# Editing a minibinder against an Mce-associated membrane protein

A tyrosine stands among the leucines and arginines of one helix in the target, an Mce-associated membrane protein from Mumia. With nearby strands and loops, that helix forms the site for a 69-residue minibinder. All structures and outcomes here were predicted by computation, and none was measured.

Target sequence: MTLIAWLLAVLGILQTADAAPWPERLAELDAARGRAFVQADASLLDRVYVAGSTERRADARLLRRYRDRDLELDQVRLEVRSVVVERRGDRTTVLRVVDRLAPVRVRSPGGRWTTLPADAPTERRVALRRTARGWRIAAIERLAG

Starting binder: MSSSISKEDYLAIISLILMVYFSYALAGIDDDDDDDDDFEELYRRFKRNRKNSSMSFEEFKEAFRDFFR

Predicted complex (target, then binder):
Amino acid sequence: MTLIAWLLAVLGILQTADAAPWPERLAELDAARGRAFVQADASLLDRVYVAGSTERRADARLLRRYRDRDLELDQVRLEVRSVVVERRGDRTTVLRVVDRLAPVRVRSPGGRWTTLPADAPTERRVALRRTARGWRIAAIERLAG
Amino acid sequence: MSSSISKEDYLAIISLILMVYFSYALAGIDDDDDDDDDFEELYRRFKRNRKNSSMSFEEFKEAFRDFFR
């Protein structure tokens, strides 16, 4: 085994390390988003979105409305049906995602849980940007349904 | 002034808001609430889940809008 063969193998490994599966990256971001609502902790949205994004601000506003009304949420989870890489660059990636929110349970303090059926899956375009702290969602565009 | 909005109807509206918001990523829906076509579809979804509810379309819109005020 020559030194050159080892160097080529290492270079190959480094190249594949940047090709991490996008469904897994998206699932981690979606899980952090759901936890922000379950835990009523808007700071978790900084693990989801690029700084200053419109989507972060919208989620934070919605979360405040739930918290101000003392509403409790359980199992806020996106069920992903498909993830397709539409475009990939060095610092940006665009995904086409078909998903739905799993049935959400909500209650007032001291009340019983109320559950709604999940919605039908919808398609959206998710733009991600690589930041110093990892990949973050930069924009979401709902595709016409 | 009636307090006829049931707890079940209120929680169903609250849950619908979350589902629509996460599913559609509609950042603008809570900033622009004058479009009745959007509310008609939301009301149909509400009534499918709360078939016995007596809440009118206008009461539904007011409850939905009040959540964002």

The binder's first helix ran across the site, its second reached target D119, and its third lay against the helix bearing target Y66. Each design was built on the baseline, the best sequence so far, and compared with it. Edits always refer to binder residues.

## The hydrophobic center

L18N with F68Y ranked lower than the starting baseline. In the first helix, binder L18 had nestled among target F37, Y66, L73, L101 and V104, while binder F68, in the third, touched target L62. The new complex could not be modelled reliably, but a polar amide probably suits those greasy surroundings poorly.

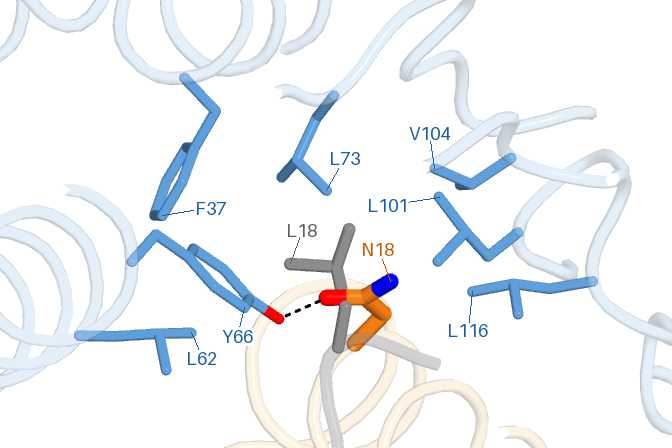
L18N near target F37, Y66 and L101, with the old side chain gray, the new one orange and target residues blue. Here and below, any dashes link polar atoms that lie close in one sampled model; the discussion ignores those that don't recur across predictions.

S15I with R45G underperformed badly in silico. Binder S15 had rested on target L116, and binder R45 had formed a salt bridge with target D119. No dependable pose emerged. Glycine cannot make that bridge and tends to destabilize helices, though the bulkier isoleucine may also have contributed.

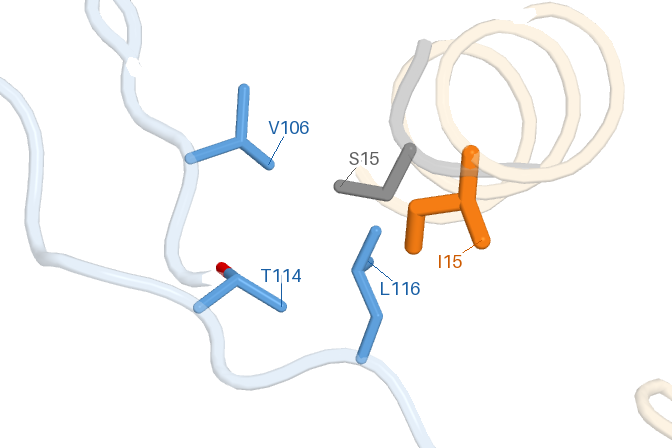
S15I beside target V106, T114 and L116.

L18D with F68A was computed to be strongly unfavorable, and its pose was uncertain. Aspartate put a charge where leucine had met the target's hydrophobic cluster, and alanine removed the ring that had touched target L62. Burying an unpaired charge is costly, which could explain the drop.

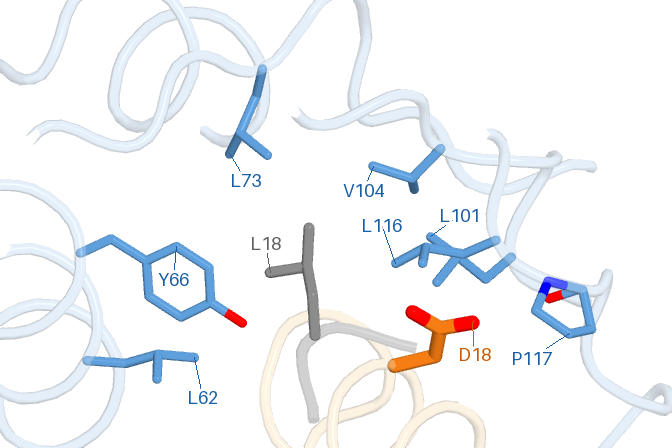
L18D among target Y66, L73, L101 and V104.

With F22S and F67G, predicted affinity decreased sharply. Binder F22 had lain against target R33, F37, V76 and L101, and binder F67 against target L62, R65, Y66 and R69. Losing both rings presumably removed too much packing surface, and no credible binding mode remained.

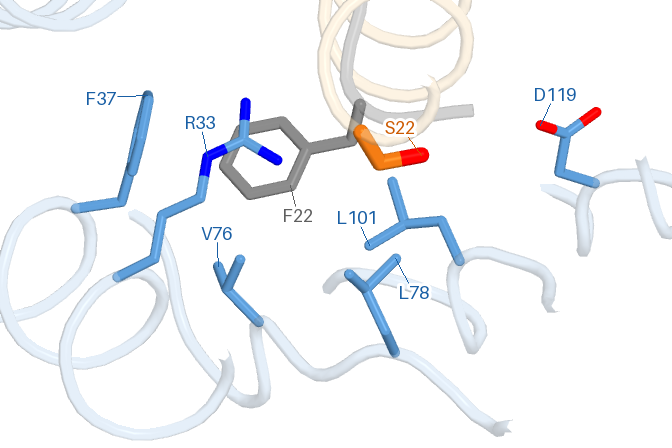
F22S near target R33, F37, V76 and L101.

## The first helix and the loop beyond it

E8D with Y24G ranked higher and became the baseline. Neither acid at binder position 8 held a steady contact. In the loop, tyrosine had leaned on target T122 and R142, whereas glycine only grazed R142. The binder's terminal R69 gained a backbone hydrogen bond to target R65. Glycine may have eased the turn, but the contacts offer no clear explanation.

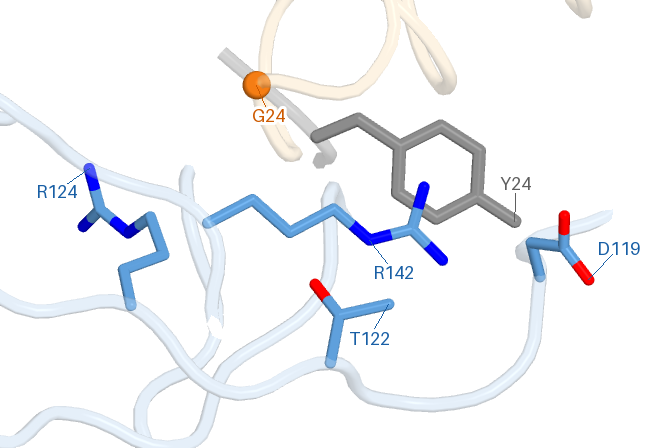
Y24G near target T122, R124 and R142.

G24Y with F68L left the ranking essentially unchanged, so neither was kept. The restored tyrosine met target R142 again. Leucine gave up the contact with target L62 but retained the backbone hydrogen bond to target R65. This result cautions against crediting the earlier gain to glycine alone.

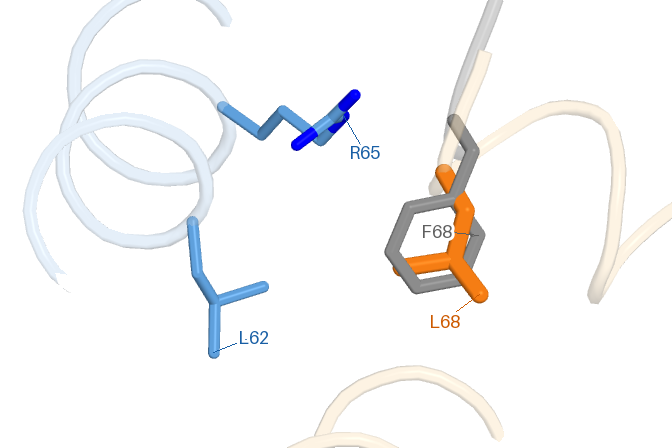
F68L beside target L62 and R65.

S23F with F67L ranked far lower. Serine, at the end of the first helix, had touched target T122; phenylalanine reached target L78, D99, R100, L101 and R124. Leucine at 67 lost the packing against target L62 and Y66, and binder Y21 lost its hydrogen bonds to target A58 and D59. The new contacts seem to have come at the cost of shifting the helix.

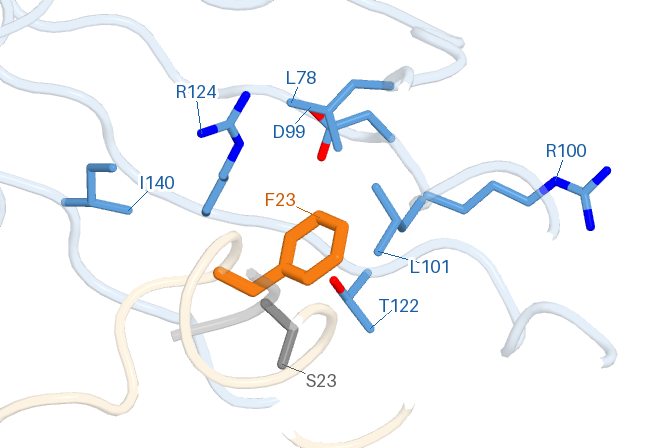
S23F among target L78, D99, L101 and R124.

S15W with A25W underperformed in silico. Tryptophan at 15 extended from target L116 to P117 and D119, while the loop tryptophan met target R142, as alanine had. Binder M19 lost touch with target L101 and A118, and binder R45 came near the like-charged target R142. The added bulk may have displaced useful neighbors.

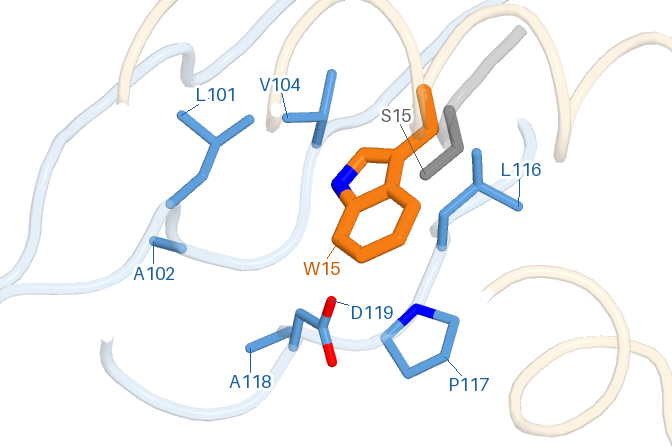
S15W beside target L116, P117 and D119.

Predicted affinity increased with S15A and S23N, and both were carried forward. Alanine kept target L116 and added V104. Position 23 exchanged its contact with target T122 for backbone hydrogen bonds to target R124 and R142. Alanine favors helices and suits nonpolar neighbors, while asparagine often sits well at helix ends, so either could have helped.

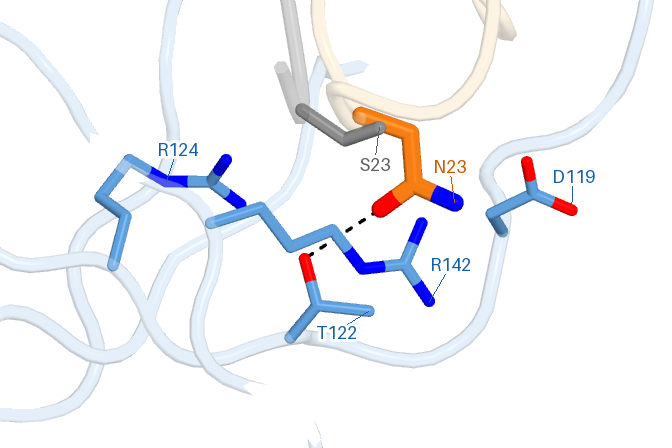
S23N near target T122, R124 and R142.

## The binding face of the first helix

Y21S with A25Y was computed to be unfavorable. Binder Y21 had packed against target A58, D59 and L62 and hydrogen-bonded to D59. Serine made only a backbone hydrogen bond to target R33. The new loop tyrosine lay against target R142, which alanine had merely brushed, but this apparently did not compensate.

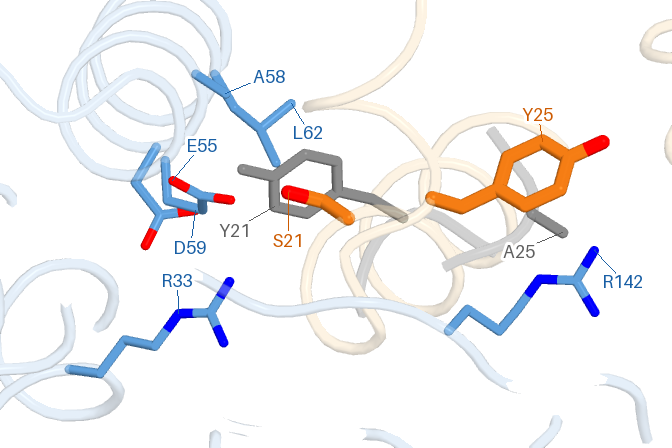
Y21S and A25Y, with target R33, A58, D59, L62 and R142.

F22K with F67L ranked far below the baseline. Lysine formed a salt bridge with target D99, but abandoned the ring's contacts with target R33, F37, V76 and L101 and approached the positive target R124. Leucine at 67 kept only target R69. A new salt bridge was probably poor compensation for the aromatic packing lost at both positions.

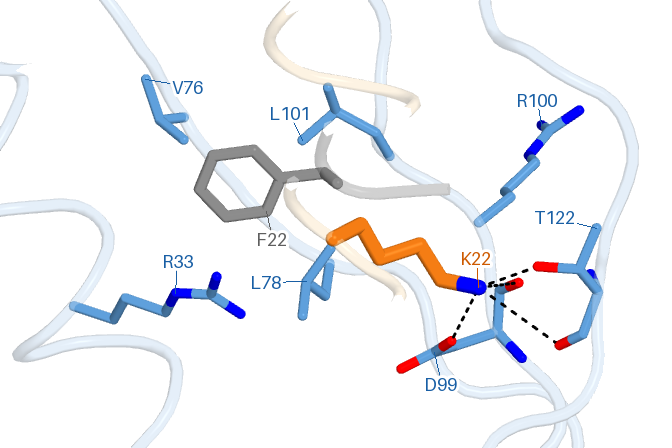
F22K near target L78, D99, R100 and T122.

I14A with M19Q outperformed the baseline in silico and replaced it. Alanine preserved the backbone hydrogen bond to target Y66 but shed isoleucine's packing on Y66 and L71; binder Y10 and F67 now touched target L71 instead. Methionine had spread over target P103, V104 and L116 through A118. Glutamine met target L116 and D119 and hydrogen-bonded to the backbone of target P117. A polar tip plausibly suits that loop, though neither edit was tested alone.

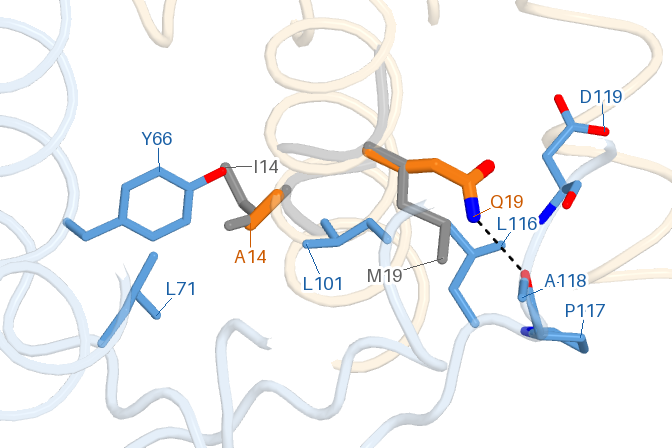
M19Q and I14A, with target Y66, L71, L116, P117 and D119.

## The second helix and the preceding loop

E40M with N49L made no real difference to predicted affinity and was not retained. Both positions lie in the second helix. Position 40 had no lasting target contact before or after, and leucine at 49 rested on target L116 just as asparagine had.

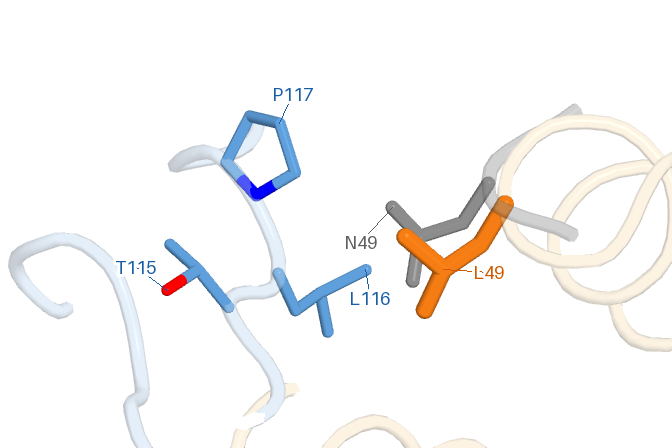
N49L beside target T115, L116 and P117.

D38E with N49L ranked level with the baseline, which stayed in place. The longer acid, like the shorter one, found no stable partner on the target. Leucine again touched target L116, suggesting that this contact gained little from extra hydrophobicity.

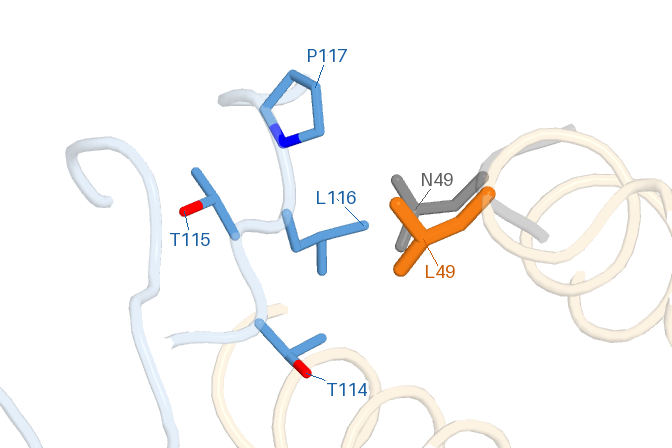
N49L near target T114, L116 and P117.

A25E with N49L was computed to be about neutral and was set aside. Alanine had skimmed target R142, but glutamate ended up near the like-charged target D119 instead of pairing with the arginine. Position 49 stayed on target L116. The loop may be mobile enough to tolerate some repulsion.

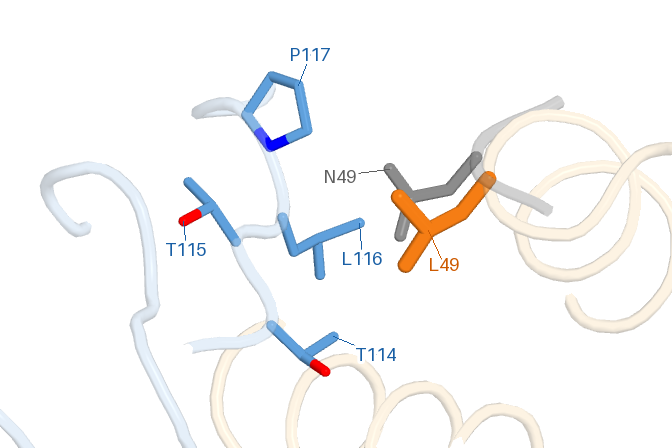
N49L with target T114 through P117.

A27I with L42F performed much like the baseline in silico and was not adopted. Neither the loop position nor the second-helix position engaged the target steadily, whichever residue was present. Elsewhere, binder D8 gained a salt bridge with target R112 and binder F68 lost its packing on target R65, with no evident net effect.

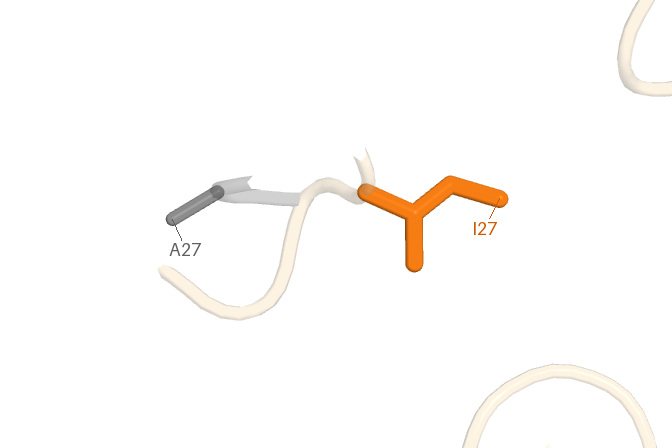
A27I, with the old binder laid onto the new pose and no target residue close enough to draw.

## The target's strands and adjoining surface

For L11W with N49I, predicted affinity decreased. Leucine in the first helix had contacted target R107 and T114. Tryptophan kept both and added packing and a hydrogen bond with target S108, while position 49 remained on target L116. The contacts do not account for the decline; an awkward fit of either new side chain is possible.

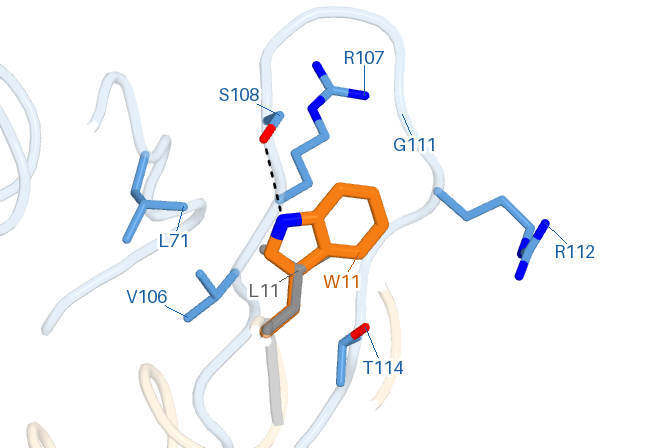
L11W near target R107, S108 and T114.

A15V with R69F ranked about equally, leaving the baseline unchanged. Valine traded target V104 for V106, T114 and T115 while keeping L116, but binder L18 lost target L101 and its hydrogen bond to target Y66. The terminal phenylalanine preserved the backbone bond to target R65. Gains and losses may have cancelled.

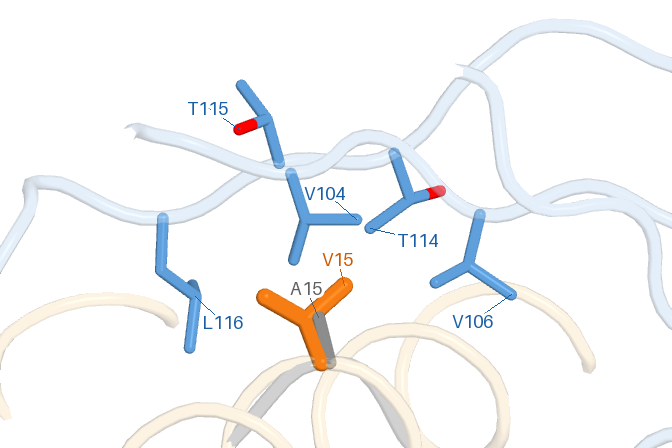
A15V among target V104, V106, T114 and L116.

L16Y with I17L was computed to be highly unfavorable. Tyrosine stayed on target L116, and leucine pressed against target L62, which isoleucine had only brushed. However, binder Q19 and N49 both lost target L116, and binder F67 lost its packing on target R65. These first-helix edits may have disturbed how the binder's helices fit together.

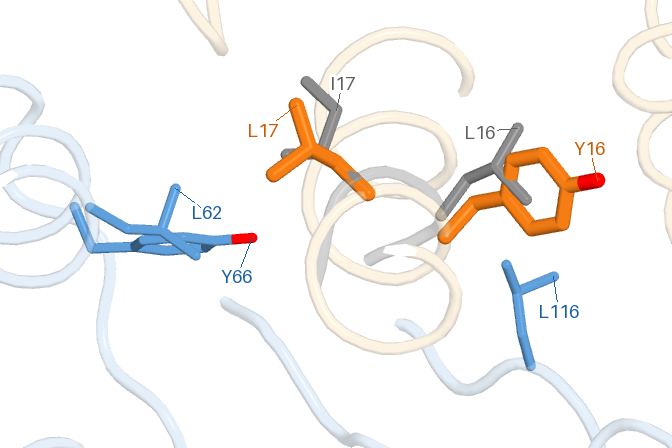
I17L and L16Y, with target L62, Y66 and L116.

## The resulting complex

The best design carried E8D, I14A, S15A, M19Q, S23N and Y24G. It ranked far higher than the start, and its interface was predicted with confidence.

Final binder: MSSSISKDDYLAIAALILQVYFNGALAGIDDDDDDDDDFEELYRRFKRNRKNSSMSFEEFKEAFRDFFR

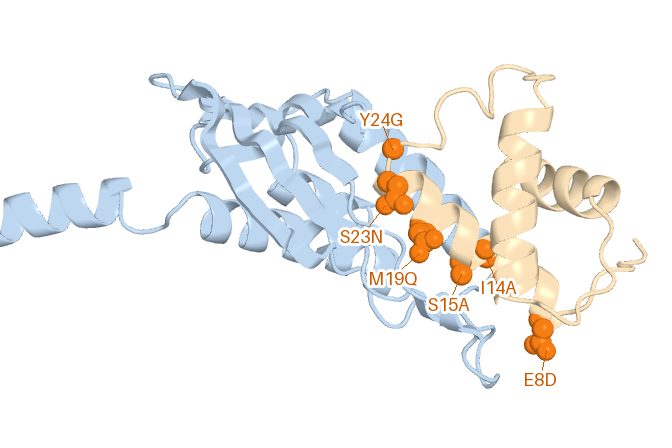
The whole final complex, with the target pale blue, the binder pale orange and side chains that differ from the start as orange spheres.

## What the target wants

Because edits came in pairs, preferences at single positions are inferences. The predictions favor a hydrophobic center, with binder L18 and F22 covering the patch around target F37 and L101. On one flank they favor aromatic residues: binder Y21 against target D59 and L62, and binder F67 against target R65, Y66, R69 and L71.

Around these anchors, the models favor small residues at binder positions 14 and 15, glutamine at 19 for the backbone of target P117, and asparagine at 23 near target R142. They also support keeping binder R45 opposite target D119, along with binder L11, L16 and I17.

The predictions argue against polar or charged residues at binder positions 18 and 22, against removing the rings at 21 and 67, and against large aromatics at 11, 15, 16 and 23. Adding hydrophobic bulk away from the interface brought no computed benefit.